The target is a protein containing a dinitrogenase iron-molybdenum cofactor biosynthesis domain, and the binder is a nanobody of 119 residues. The site takes in a helix, neighboring loops and a stretch rich in lysine and glutamate near the target's C-terminus. All structures and binding outcomes here come from computation, and none has been measured.

Target sequence: MSTEKFKTAFIAYVPDAEPQRDKCKIETSLYELTSILVKDEDQAIEVCQELVKQGIHSIILCPGFTHKTIGKIIEATGEKVGISVARGDDKSTKIALKAMEEAGWFKEKSKE

Starting nanobody: QVQLVESGGGLVQAGGSLRLSCAASGSIGYILRMGWYRQAPGKQRELVAAIYSNGYLDYADSVKGRFTISRDNAKNTVYLQMNSLKPGDTAVYYCNLIAREDGEYFRYWGQGTQVTVSS

Predicted starting complex, target first:
């Protein structure tokens, strides 16, 4: 019989995401990675809960997740899956924010 | 609604020091960056210093070694300590904040504070 694969997911915040459309899977004989895009906290929690039901072992959250949302996900998944958060070290956040600005991610709220 | 309130600007002699403060108030999401820009008459607004959520500090070359950015997370306040001021530092200094709330990203600007360095 085949050995059960190690199953992981990567979740990214994207302003125009539709998680039922915006996903993909990469597999080997030992490993399964599912990537899913979400646009808000409610979608993130729902997607993570569904992944638990599907037997996911570990969820990796993109750097855009706040401590508050991470805590809600841990509670909502009943501590049955591992939760890791990707981190931007050194000047990585500067580089990412510049690219996001150029791609039109920012809404302007205050006048200069 | 978020408001940024700058203070600490003014007139100072060359070689002197000033400390700018910017307090962010209101319903602020996750702060990704706080920083200072400046604009002199007839010039484009330029980054002076920024502090990122991961602790990274970014300084314009023209101020390295003279200016220090820091923050107080409990107060959502960013500071700019400006030492060894030169007449070329004369500008309106603007507080800037980038924050995320849910899946949306927002940029906020303060109203600006004048810094004038006399020779």
């Amino acid at each position: 019989m085949s050995t059960e694969k190690f199953k992981t997911a990567f979740i990214a915040y994207v302003p125009d995401a539709e998680p039922q459309r915006d996903k993909c899977k990469i597999e080997t004989s030992l490993y399964e990675l599912t990537s899913i895009l979400v646009k808000d906290e409610d979608q993130a929690i729902e997607v993570c809960q569904e992944l638990v039901k599907q037997g996911i072992h570990s969820i990796i959250l993109c750097p855009g997740f706040t401590h508050k949302t991470i805590g809600k996900i841990i509670e909502a998944t009943g501590e049955k899956v591992g939760i890791s958060v990707a981190r931007g070290d050194d000047k990585s956040t500067k580089i990412a924010l510049k690219a996001m600005e150029e791609a039109g991610w920012f809404k302007e709220k205050s006048k200069e | 609604q978020v408001q940024l309130v700058e203070s600490g600007g003014g007139l100072v002699q060359a070689g002197g020091s000033l400390r700018l403060s910017c307090a962010a108030s209101g319903s602020i999401g996750y702060i990704l960056r706080m920083g200072w820009y400046r604009q002199a008459p007839g010039k484009q607004r330029e980054l002076v210093a920024a502090i990122y959520s991961n602790g990274y500090l970014d300084y314009a070359d023209s101020v390295k070694g003279r200016f220090t950015i820091s923050r107080d997370n409990a107060k959502n306040t960013v500071y700019l300590q400006m030492n060894s001021l030169k007449p070329g530092d004369t500008a309106v200094y603007y507080c800037n904040l980038i924050a995320r709330e849910d899946g949306e990203y927002f940029r906020y600007w303060g109203q600006g504070t004048q810094v004038t360095v006399s020779s």

Numbering runs sequentially along each chain and follows no antibody scheme. Mutations are always in the nanobody, and each candidate is built from and compared with the current lead, initially the starting design.

The first candidate changes serine 53 to histidine in CDR2 and tyrosine 108 to aspartate in CDR3, and is about equal by the score. Either residue at 53 only grazes target Thr93. Asp108 keeps the contact with target Lys109 and adds hydrogen bonds to target Ser110, without net benefit, so the lead stays.

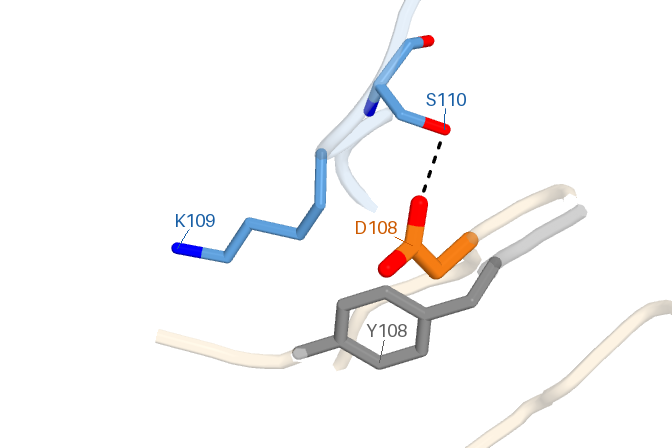
Tyrosine 108 to aspartate beside target Lys109 and Ser110, with the old side chain gray, the new one orange and target residues blue. Here and below, any dashes link polar atoms that lie close in one sampled model; a bond that most other predictions lack is treated as absent in the text.

Changing tyrosine 30 to alanine in CDR1 and isoleucine 98 to glycine in CDR3 is computed to be unfavorable. Binder Tyr30 rests on target Thr66, and binder Ile98 on target Phe106. The mutant cannot be placed reliably, plausibly because both mutations strip away packing surface.

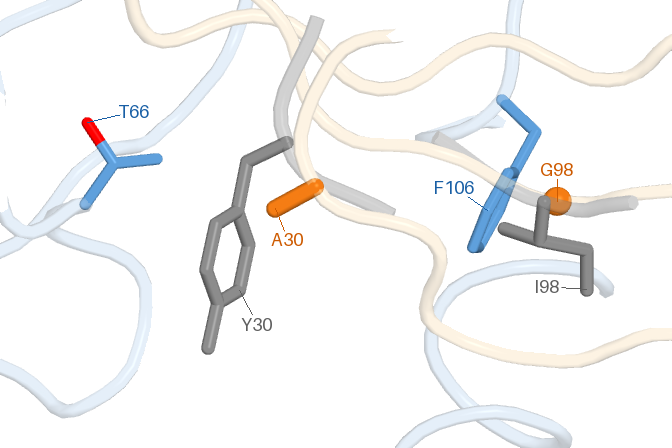
Isoleucine 98 to glycine and tyrosine 30 to alanine, with target Thr66 and Phe106.

A candidate with tyrosine 52 to methionine in CDR2 and arginine 107 to lysine in CDR3 is less likely to bind, by the model. In the lead, Tyr52 lies across Thr93, Lys94 and Leu97 of the target helix, while Arg107 forms salt bridges with target Glu101 and Glu108. No dependable structure emerges to show which mutation is responsible.

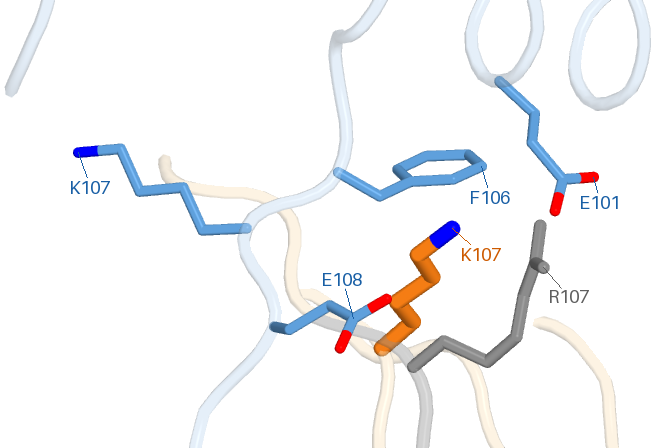
Arginine 107 to lysine, with target Glu101, Phe106, Lys107 and Glu108.

Phenylalanine 106 to tyrosine, in CDR3, leaves predicted stability about the same. Both rings lie against target Lys107 and Lys109, and the added hydroxyl finds no partner.

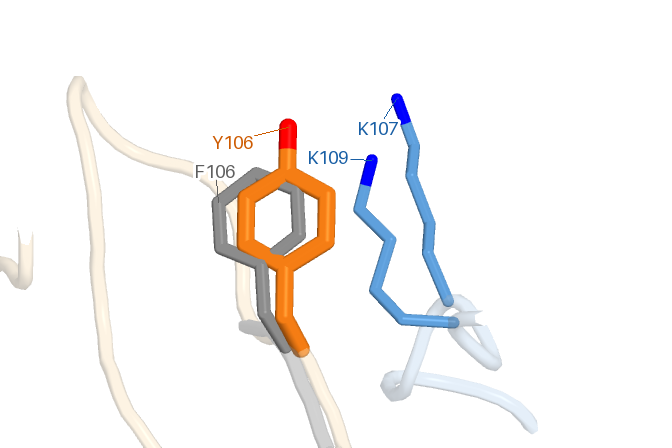
Phenylalanine 106 to tyrosine, beside target Lys107 and Lys109.

Together, aspartate 58 to asparagine in CDR2 and isoleucine 98 to leucine are predicted to destabilize the complex. Leu98 reaches target Leu97 as well as Phe106, but neutral Asn58 gives up the salt bridge to target Lys94. Binder Tyr30, Tyr52 and Asn54 also lose contacts. The missing charge may be the cause, though it is not tested separately.

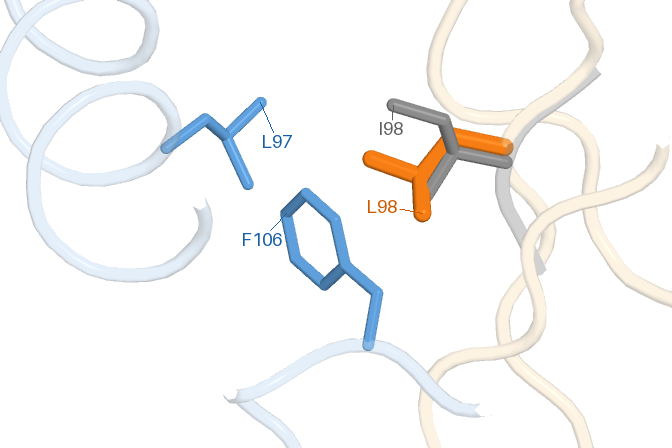
Isoleucine 98 to leucine, with target Leu97 and Phe106.

With phenylalanine 106 to leucine, the nanobody is about as likely to bind, by the model. Leucine touches the same target lysines, 107 and 109, suggesting that this position needs no aromatic ring.

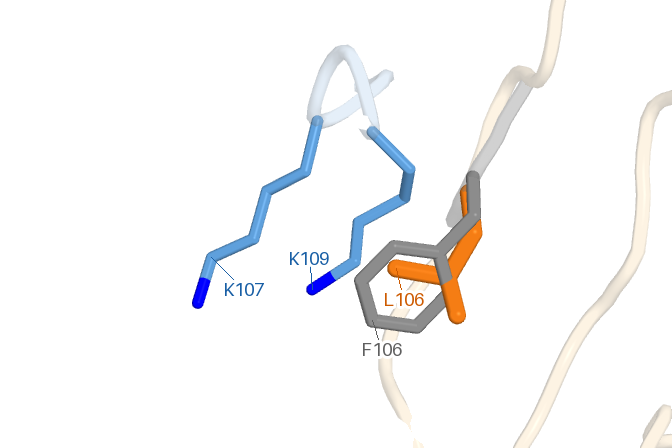
Phenylalanine 106 to leucine, beside target Lys107 and Lys109.

The candidate combining tyrosine 52 to leucine with aspartate 58 to tryptophan is far inferior by the score. Both original residues contact target Lys94, one by packing and one by charge. Replacing the acid with a bulky ring while shrinking its neighbor may disrupt this patch, but the resulting pose is too uncertain to tell.

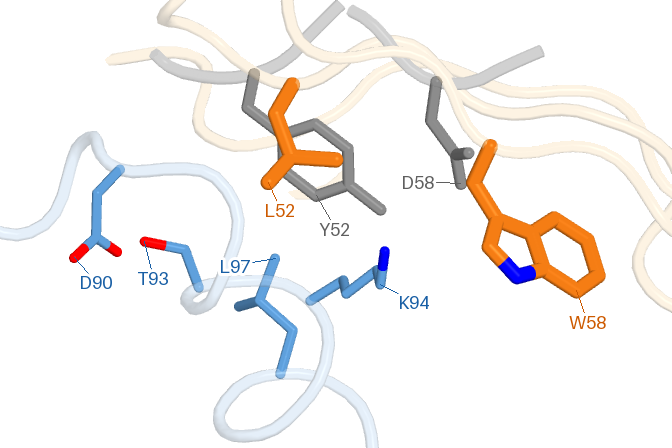
Tyrosine 52 to leucine and aspartate 58 to tryptophan, with target Asp90, Thr93, Lys94 and Leu97.

Tyrosine 105 to histidine in CDR3, paired with phenylalanine 106 to leucine, is computed to be unfavorable. Binder Tyr105 nestles against target Met100, Trp105 and Phe106, and its backbone hydrogen-bonds to that of target Lys107. The mutant has no trustworthy pose. Since Leu106 alone is tolerated, the likelier cause is the smaller, more polar histidine facing a hydrophobic surface.

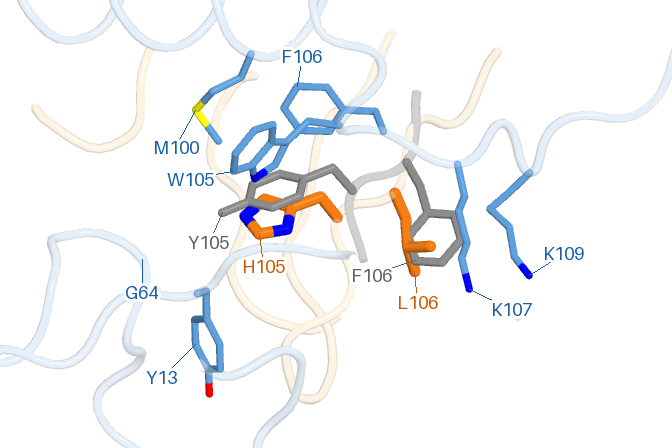
Tyrosine 105 to histidine and phenylalanine 106 to leucine, with target residues including Met100, Trp105 and Phe106.

Phenylalanine 106 to asparagine with arginine 107 to lysine is predicted to stabilize the complex. Binder Asn106 touches only target Lys109. Binder Lys107 preserves the salt bridges to target Glu101 and Glu108 and the backbone pairing with target Lys107 and Lys109. Elsewhere, binder Glu104 gains a salt bridge to target Lys109, and binder Arg100 moves its hydrogen bond from target Gly64 to Lys39. These shifts do not clearly explain the gain or assign it to either mutation. Both pass into the current lead.

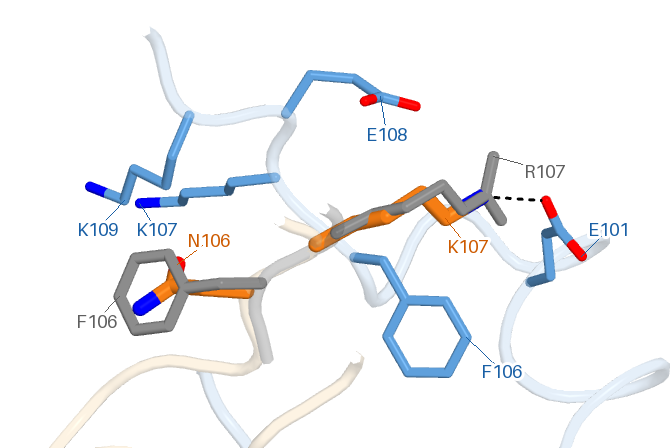
Arginine 107 to lysine and phenylalanine 106 to asparagine, with target Glu101, Phe106, Lys107, Glu108 and Lys109.

Introducing leucine 32 to glutamate in CDR1 and tyrosine 105 to aspartate makes the nanobody much less likely to bind, by the model. In the lead, Leu32 meets target Leu97, and Tyr105 covers target Pro15, Met100, Trp105 and Phe106. No reliable pose remains, probably because burying carboxylates against nonpolar residues costs them their water without offering a countercharge.

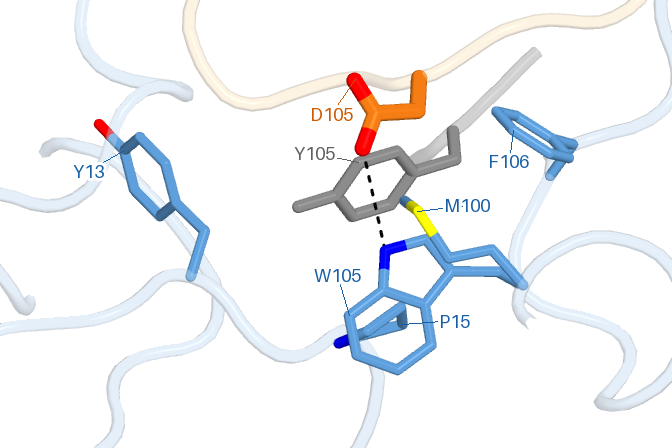
Tyrosine 105 to aspartate, with target Tyr13, Pro15, Met100, Trp105 and Phe106.

A candidate carrying isoleucine 98 to leucine and aspartate 102 to lysine, both in CDR3, is superior by the score. Leu98 still sits on target Phe106, which binder Leu32 now also reaches. Asp102 hydrogen-bonded to the backbone of target Glu41, whereas Lys102 forms a salt bridge with target Asp42. A positive charge plausibly suits that acidic stretch, although either mutation could supply the gain. This becomes the current lead.

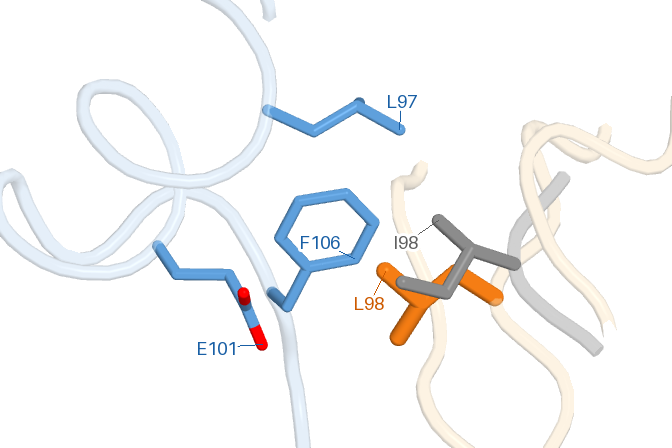
Isoleucine 98 to leucine, with target Leu97, Glu101 and Phe106.

Leucine 98 to phenylalanine is computed to be roughly neutral. The ring keeps the contact with target Phe106 and extends to target Glu101, but the extra bulk brings no advantage, and leucine stays.

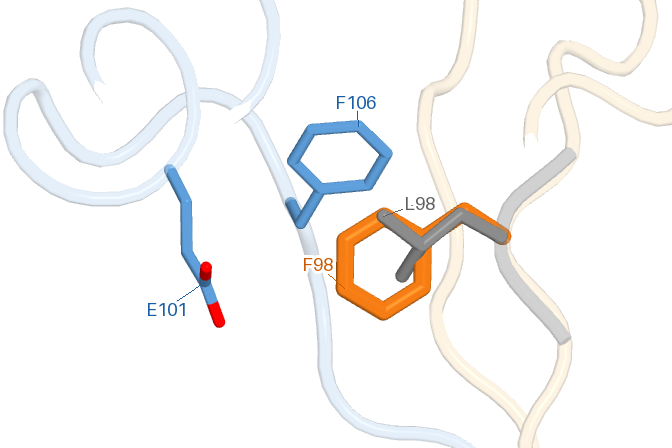
Leucine 98 to phenylalanine, with target Glu101 and Phe106.

Predicted stability also holds level with tyrosine 52 to phenylalanine and leucine 98 to lysine. Phe52 retains the packing on target Thr93, Lys94 and Leu97, so the hydroxyl seems dispensable. Lys98 touches target Phe106 and pairs with target Glu101, while binder Lys107 loses its bridge to target Glu108, perhaps an even trade. Neither mutation is kept.

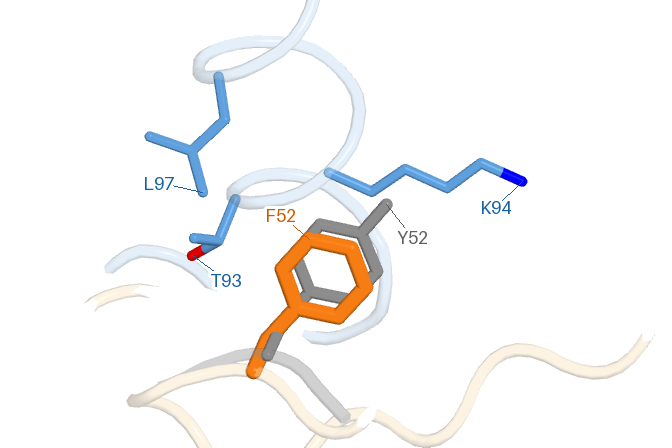
Tyrosine 52 to phenylalanine, against target Thr93, Lys94 and Leu97.

Leucine 32 to phenylalanine makes the nanobody more likely to bind, by the model. Leucine contacts target Leu97 and Phe106, and the ring adds Met100, apparently filling this hydrophobic patch more completely. Nearby, binder Tyr30 gains packing and a hydrogen bond at target Pro63. The current lead now includes Phe32.

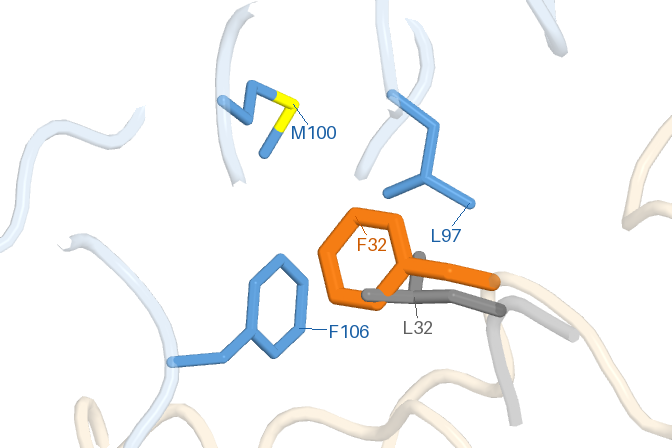
Leucine 32 to phenylalanine, with target Leu97, Met100 and Phe106.

Tyrosine 30 to glycine is predicted to destabilize the complex greatly. Tyrosine lies along target Pro63, Gly64 and Thr66 and hydrogen-bonds to the Pro63 backbone, whereas glycine merely brushes Thr66. As a single mutation, this points to Tyr30 as an anchor, and fits the earlier loss involving alanine here.

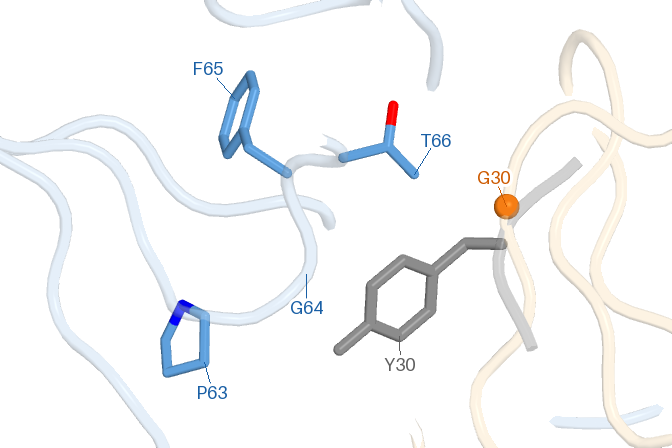
Tyrosine 30 to glycine, with target Pro63, Gly64, Phe65 and Thr66.

Tyrosine 56 to aspartate in CDR2, with tyrosine 108 to aspartate, is computed to be strongly unfavorable. Tyr56 spans target Asp90, Lys91 and Lys94, but the short acid scarcely reaches the first two and may be repelled by Asp90. Binder Tyr30 also loses its hold on target Pro63 and Gly64. Asp108 still contacts target Lys109 and was tolerated earlier, so position 56 is the likelier source of the loss.

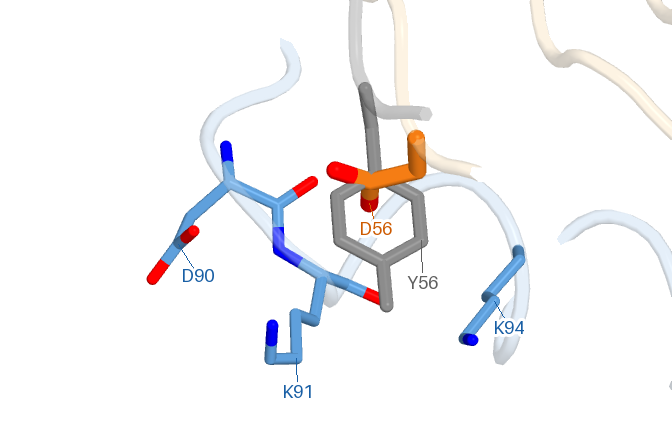
Tyrosine 56 to aspartate, with target Asp90, Lys91 and Lys94.

Combining tyrosine 52 to leucine with tyrosine 108 to phenylalanine gives a candidate about equal by the score, and the lead stands. Leu52 keeps target Thr93 and Lys94 but misses Leu97, and Phe108 stays on target Lys109. This suggests that Trp58 drove the earlier large loss involving Leu52, although the lead has changed since then.

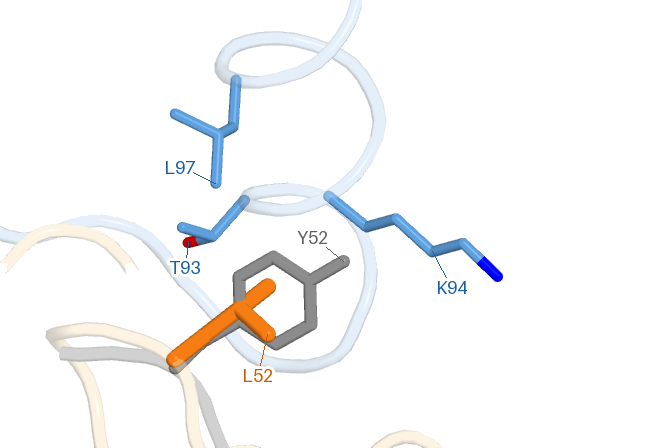
Tyrosine 52 to leucine, with target Thr93, Lys94 and Leu97.

Tyrosine 108 to valine has little computed effect and is not adopted. Valine contacts target Lys109 just as tyrosine, phenylalanine and aspartate do, so this position appears permissive.

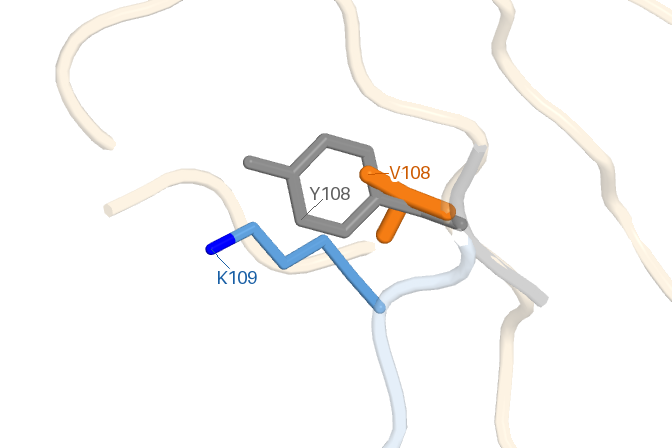
Tyrosine 108 to valine, beside target Lys109.

The best design overall carries Phe32, Leu98, Lys102, Asn106 and Lys107. It is far superior to the start by the score, and its interface is predicted with confidence.

Final nanobody: QVQLVESGGGLVQAGGSLRLSCAASGSIGYIFRMGWYRQAPGKQRELVAAIYSNGYLDYADSVKGRFTISRDNAKNTVYLQMNSLKPGDTAVYYCNLLAREKGEYNKYWGQGTQVTVSS

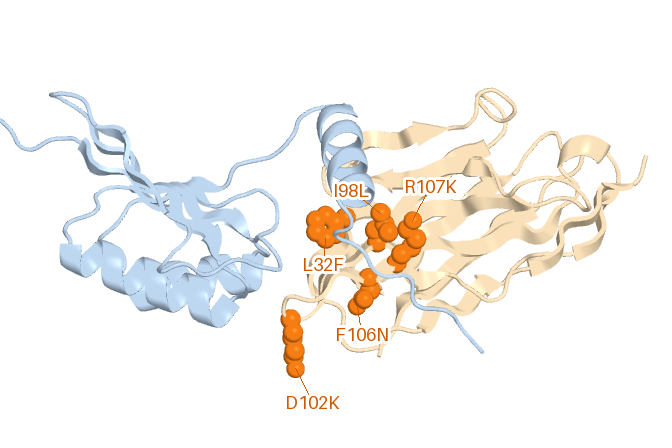
The whole final complex, with the target pale blue, the nanobody pale orange and side chains that differ from the start as orange spheres.

The predictions favor a binder that covers the target's hydrophobic patch around Leu97, Met100, Trp105 and Phe106, using phenylalanine at 32, tyrosine at 105 and a side chain with nonpolar bulk, such as leucine, at 98. They also favor Tyr30 on the target's Pro63 loop and Tyr56 over target Asp90, Lys91 and Lys94.

Around that core, the favored charges complement the target: binder Asp58 pairs with Lys94, and binder Lys107 with Glu101 and Glu108. Lysine at 102 may help, though its salt bridge is absent from the final model. Binder positions 106 and 108 accept varied side chains, and 52 tolerates phenylalanine or leucine in some combinations. The predictions argue against truncating Tyr30, shrinking Tyr56 or Tyr105, and facing the hydrophobic patch with acids. They also caution against replacing Asp58, although, like most of these warnings, that rests on paired mutations.